Designing a minibinder against a nitrite reductase subunit

The target is the nitrite reductase (NADH) small subunit from Paenibacillus.

Target sequence: MSIQVKSVYHQVGPLTSFPPGVGKEVRIGTHELAVFRMADGGVYALENRTPHRKGGPLAEAIVSGHYIYCPLRDLKIDVRDGRVQEPDTGQAQVYAVKIKDGCVHIEVPA

Starting binder: SEESREEYERLEERYEELERDYKFLRKLKRAAIRGGASEEEVEFIREIKEEIKIRMRYLRKLINALQ

All structures and binding effects here are computed predictions, not measurements.

Trial 1. Problem: How is predicted binding affected by the binder substitution R30M? Solution: Very negatively, so the starting design remains the incumbent, the best so far. Its Arg30 hydrogen-bonds to the backbone of target Asp74 and forms a salt bridge with target Asp88. Uncharged methionine can replace neither interaction, which probably explains why the variant has no reliable pose.

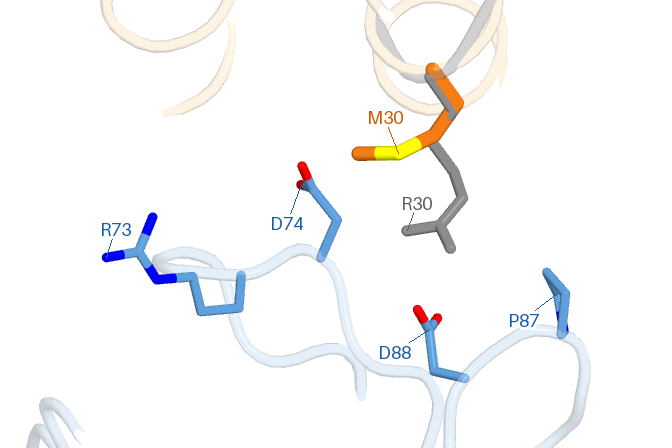
R30M overlaid on the incumbent's pose near target Asp74 and Asp88, with the old side chain gray, the new one orange and target residues blue. Each close-up shows one of several predicted models, with close polar atoms joined by dashes; a bond that most other predictions lack is treated as absent in the text.

Trial 2. Problem: Do K23I, R57K and N64D together favour binding or disfavour it? Solution: They are predicted to disfavour it strongly. In the incumbent, Lys23 hydrogen-bonds to target Ser64, while Arg57 and Asn64 bond to the backbone of target Ala59 and Pro20, respectively. The variant cannot be placed reliably, and no single substitution can be blamed.

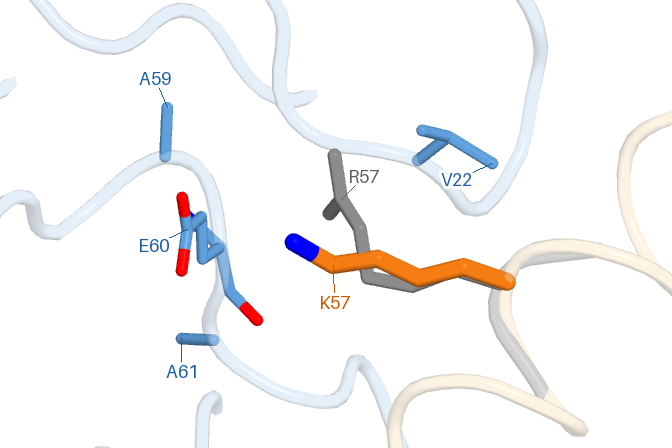
R57K overlaid on the incumbent's pose near target Ala59 and Glu60.

Trial 3. Problem: Tighter or looser binding after Y22M? Solution: Looser, in the prediction. Binder Tyr22 rests against target Ile62, whereas the variant's placement is uncertain. A flexible methionine may cover this hydrophobic spot less well than a flat ring.

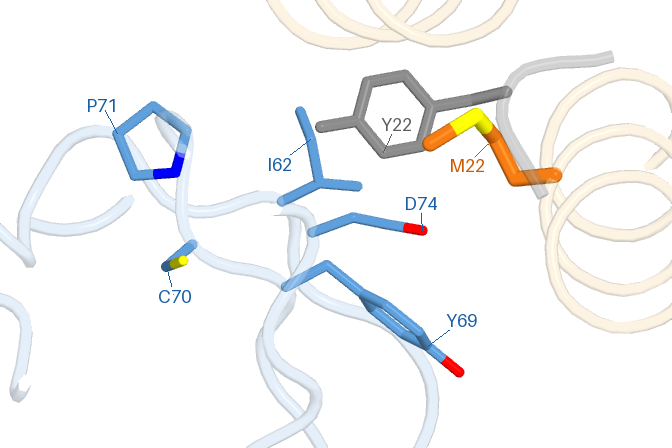
Y22M beside target Ile62, Tyr69 and Pro71.

Trial 4. Problem: How do K29V, E50D and N64G affect recognition of the target? Solution: Predicted recognition suffers badly, and no dependable pose emerges. Valine cannot keep Lys29's salt bridge to target Asp74, and glycine lacks Asn64's hydrogen-bonding side chain and tends to weaken helices. Either could matter, while Glu50 only grazes target Pro71.

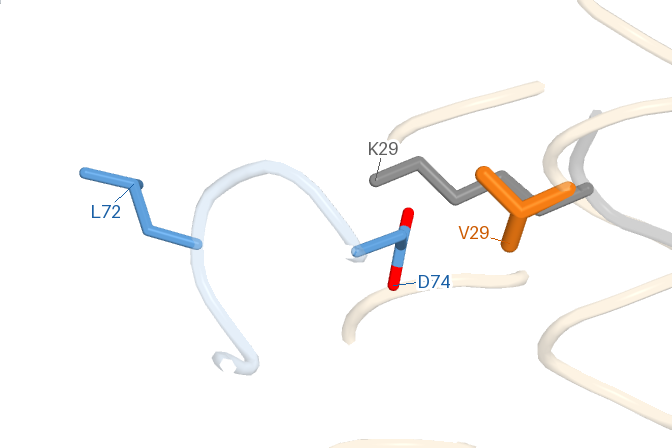
K29V overlaid on the incumbent's pose near target Leu72 and Asp74.

Trial 5. Problem: Explain what R26F, R30Q and N64L do to binding. Solution: They are expected to impair it, leaving the pose uncertain. Binder Arg26 lies against target Tyr69 and, like Arg30, hydrogen-bonds to the backbone of target Asp74. Losing Arg30 is a plausible cause, given trial 1, though Arg26 and Asn64 also give up their hydrogen-bonding groups.

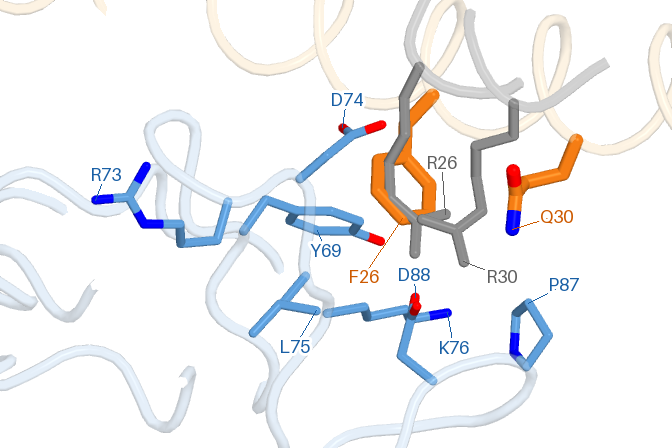
R26F and R30Q near target Tyr69, Asp74 and Asp88.

Trial 6. Problem: How is binding affected by K23V? Solution: Negatively, by prediction, with no trustworthy pose. Binder Lys23 touches target Tyr69 and hydrogen-bonds to target Ser64. Valine cannot make that bond, which this incumbent may depend on.

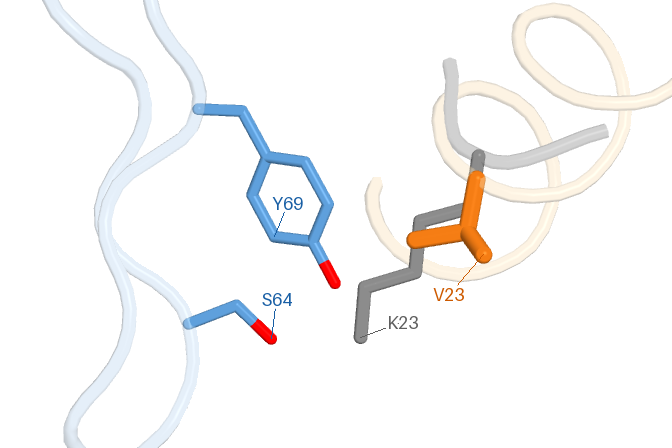
K23V beside target Ser64 and Tyr69.

Trial 7. Problem: Do E19A, R26E and R60Q favour binding or disfavour it? Solution: They disfavour predicted binding, and the pose is unresolved. In the incumbent, Glu19 hydrogen-bonds to target Ser64, and Arg60 lies along target Pro20, Gly21 and Val22. R26E puts a negative charge near target Asp74, so repulsion is plausible but not isolated.

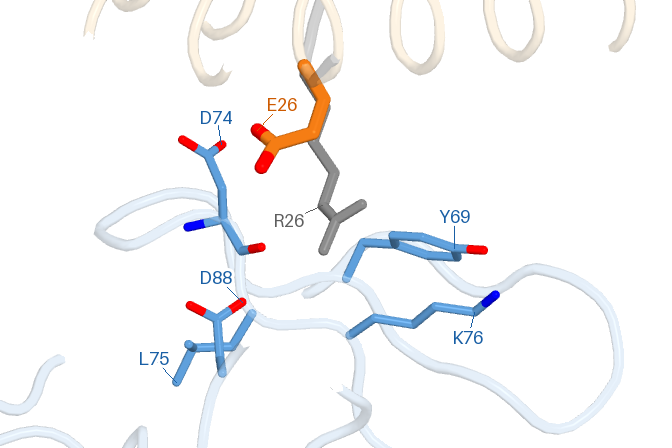
R26E overlaid on the incumbent's pose near target Tyr69, Asp74 and Asp88.

Trial 8. Problem: Tighter or looser binding after E19A, K53F and R57K? Solution: Tighter, as modelled, and this variant becomes the incumbent. Binder Phe53 keeps the old lysine's contacts with target Ile62 and Pro71, a greasy surface that should suit a ring. The salt bridge to target Glu60 passes from Lys53 to Lys57, which replaces Arg57's bond to the target Ala59 backbone. Ala19 merely brushes target Ser64. The credit belongs to the set.

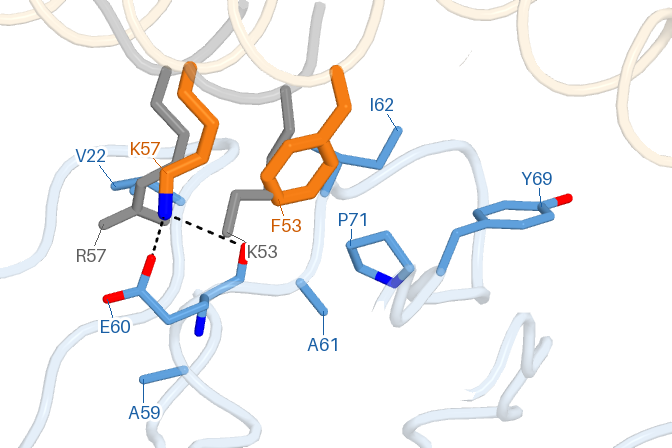
K53F and R57K near target Glu60, Ile62 and Pro71.

Trial 9. Problem: How do Y15N, R26E and M56Q affect recognition? Solution: Predicted recognition suffers greatly, with no credible pose. The incumbent's Tyr15 hydrogen-bonds to the backbone of target Val63, Met56 covers target Ile62, and Arg26 now forms salt bridges with target Asp74 and Asp88. Reversing that charge and making position 56 polar could both hurt.

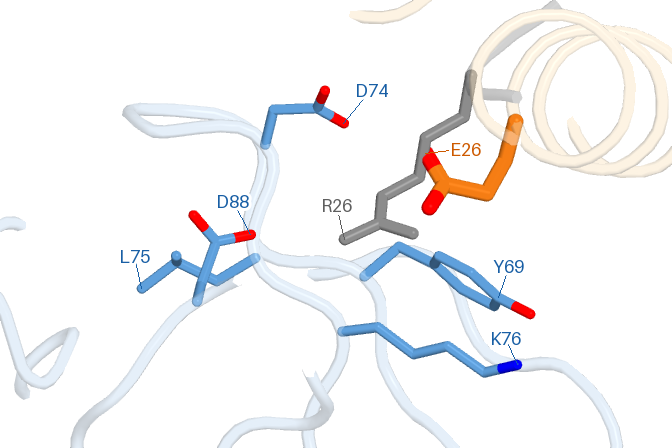
R26E near target Tyr69, Asp74 and Asp88.

Trial 10. Problem: Explain what Y15F, Y22F and K49E do to binding. Solution: They severely impair predicted binding, and the variant cannot be placed with confidence. Both binder rings survive, though Tyr15's bond to target Val63 cannot. The likelier culprit is K49E, which swaps a salt bridge to target Asp74 for like charges, but it is not tested alone.

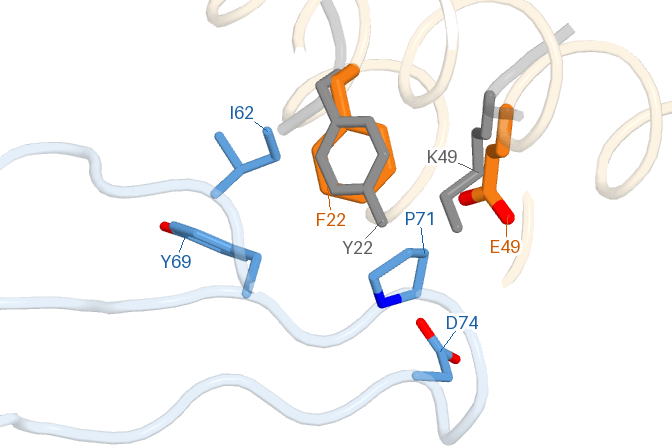
Y22F and K49E near target Ile62, Tyr69 and Asp74.

Trial 11. Problem: How is binding affected by I33K? Solution: Positively, in the prediction, making this the new incumbent. Neither isoleucine nor lysine at binder position 33 touches the target consistently, so the contacts do not explain the gain.

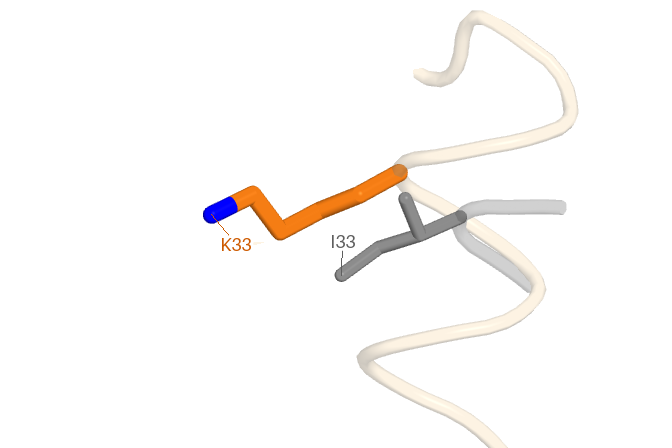
I33K, with no target residue close enough to be drawn.

Trial 12. Problem: Do E12M, Y15F and K23V favour binding or disfavour it? Solution: They are predicted to favour it, and are carried forward. Unlike the old glutamate, binder Met12 settles against target Pro19, Pro20 and Val22, and Phe15 trades the bond to target Val63 for contact with Val22. Val23 still touches target Tyr69, without the Ser64 bond.

The pose shifts: binder Phe53, Lys57 and Arg60 come to rest against target Glu60, although Lys57 loses a bond to its backbone. Binder Tyr22 leaves target Tyr69, and Arg26 leaves target Asp88. The new hydrophobic cover may be why K23V, harmful alone in trial 6, is acceptable here.

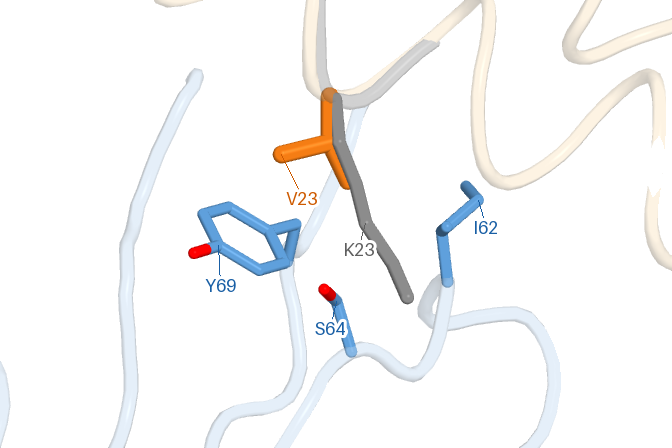
K23V near target Ser64 and Tyr69, with the previous binder overlaid on the variant's pose.

Trial 13. Problem: Tighter or looser binding after V23L, K49H and R60L? Solution: Much looser, by prediction. Binder Leu23 adds contact with target Ile62, but His49 loses the salt bridge to target Asp74, and Leu60 keeps target Val22 while losing the bridge to target Glu60. Binder Met12 also slips off target Pro19 and Pro20, and Ile63 off Val22. These losses apparently outweigh the added contact.

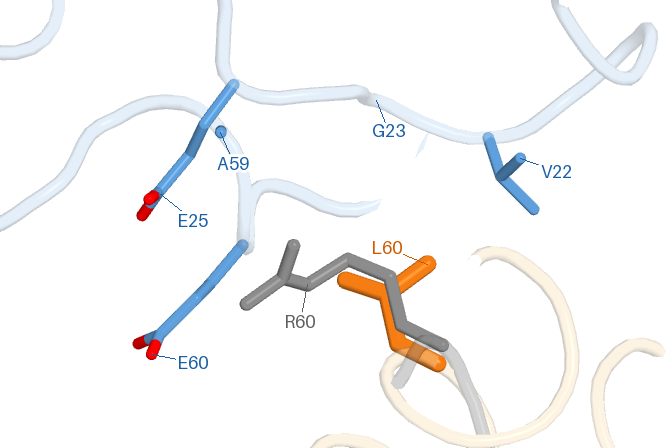
R60L near target Val22 and Glu60.

Trial 14. Problem: How do Y22F, I63M and N64D affect recognition? Solution: Modelled recognition suffers sharply, with no reliable pose. In the incumbent, Tyr22 meets target Ile62, Ile63 meets target Pro19 and Val22, and Asn64 hydrogen-bonds to the backbone of target Gly23. Aspartate lacks asparagine's side-chain donor, a possible cause that cannot be separated from the others.

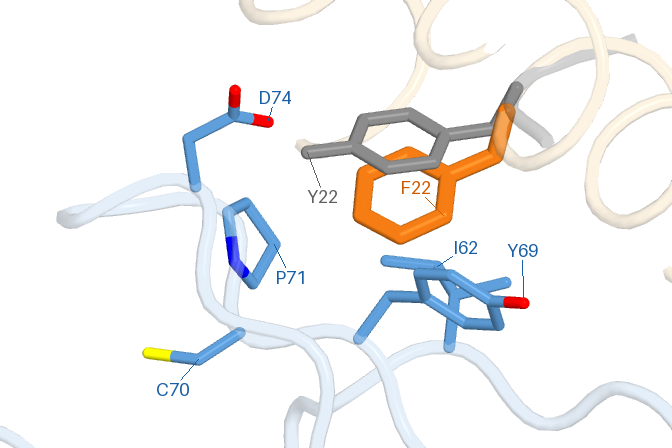
Y22F overlaid on the incumbent's pose near target Ile62 and Pro71.

Trial 15. Problem: Explain what R26F does to binding. Solution: It leaves predicted binding about the same, so the incumbent stays. Binder Phe26 gives up the hydrogen bond and salt bridge to target Asp74, and Arg30 loses its own bridge there. However, the ring still lies against target Tyr69 and Asp74 and also reaches Leu75 and Lys76, which seems to compensate.

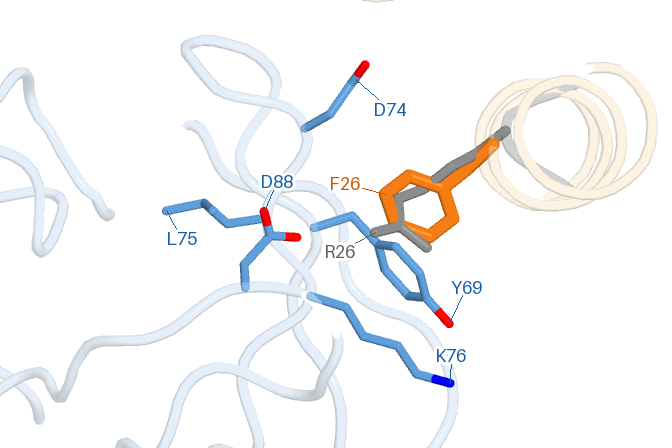
R26F beside target Tyr69, Asp74, Leu75 and Lys76.

Trial 16. Problem: How is binding affected by Y22I, R30K and I63R? Solution: Very negatively, as computed, and the pose is uncertain. The binder loses its ring over target Ile62 and gains a charge beside nonpolar target Pro19 and Val22. Lys30 stays positive but may not match arginine's hold on target Asp74 and Asp88. Any of these could contribute.

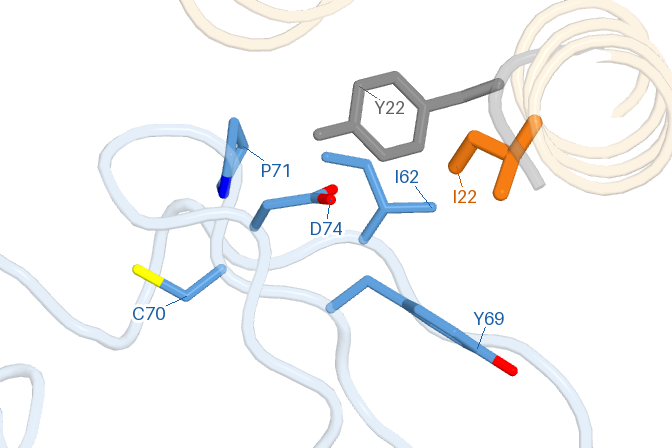
Y22I overlaid on the incumbent's pose near target Ile62 and Pro71.

Trial 17. Problem: Do R20K, Y22F and Q67A favour binding or disfavour it? Solution: Neither, the prediction suggests, and they are not kept. Binder position 20 has no lasting target contact either way, and Ala67 still touches target Ser17 and Pro19. Phe22 keeps target Ile62 and adds Pro71, while binder Arg60 loses its bridge to target Glu60. Tyr22's hydroxyl appears dispensable here.

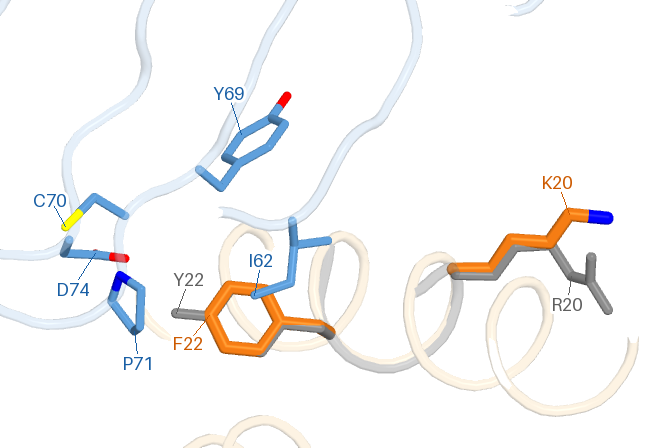
Y22F and R20K, with target Ile62, Tyr69 and Pro71.

Trial 18. Problem: Tighter or looser binding after R26F, K29H and Q67N? Solution: Neither, really, in the model, so the incumbent stands. Binder Phe26 again spreads onto target Leu75 and Lys76, while positions 26, 29 and 30 lose their salt bridges to target Asp74. Binder Asn67 adds hydrogen bonds to the backbone of target Thr16 and Ser17. Gains and losses may cancel.

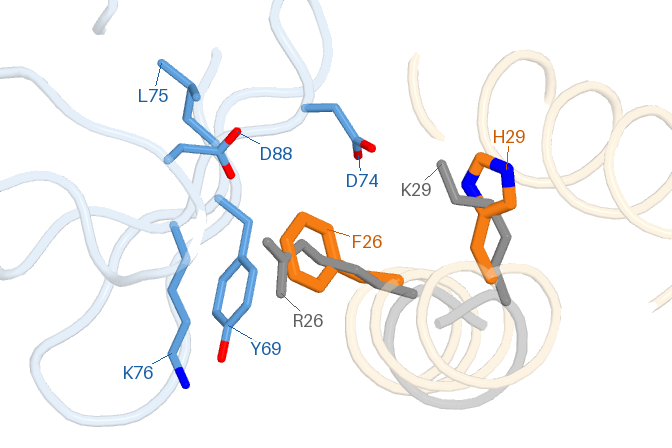
R26F and K29H near target Tyr69, Asp74 and Lys76.

The best design comes from trial 12 and carries E12M, Y15F, E19A, K23V, I33K, K53F and R57K. It is predicted to bind far better than the starting design, with a confidently modelled interface.

Final binder: SEESREEYERLMERFEELARDYVFLRKLKRAAKRGGASEEEVEFIREIKEEIFIRMKYLRKLINALQ

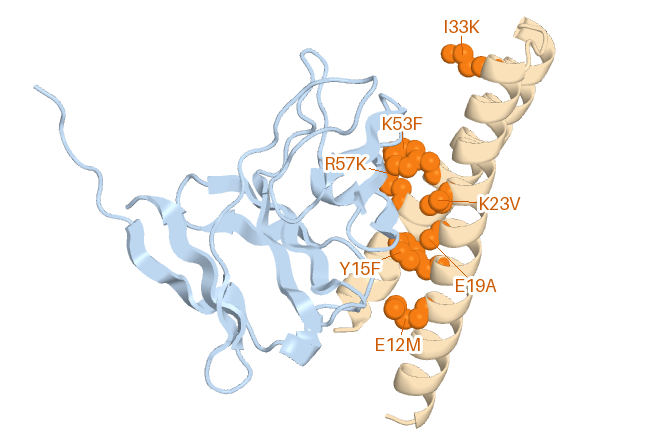
The final complex, with the target pale blue, the binder pale orange and side chains that differ from the start as orange spheres.

The predictions favour a binder that meets this target's acidic residues with positive side chains. Binder Arg30 and Lys49 serve target Asp74, with Arg30 also reaching Asp88, while Lys57 and Arg60 sit at target Glu60. Lys29 and Arg26 also engage Asp74, but appear more replaceable: position 26 accepts phenylalanine.

The predictions also favour hydrophobic cover. An aromatic ring at binder position 22, Phe53 and Met56 cover target Ile62, and Val23 meets target Tyr69. Binder Tyr8, Met12, Phe15 and Ile63 cover the target loop from Pro19 to Val22, with Asn64 hydrogen-bonding alongside. Lys33 is favoured despite making no lasting contact.

On the evidence of single substitutions, avoid methionine at binder positions 22 and 30. More tentatively, since they are tried only in combination, avoid acidic residues at 26, 49 and 64, and polar or charged ones at 56 and 63.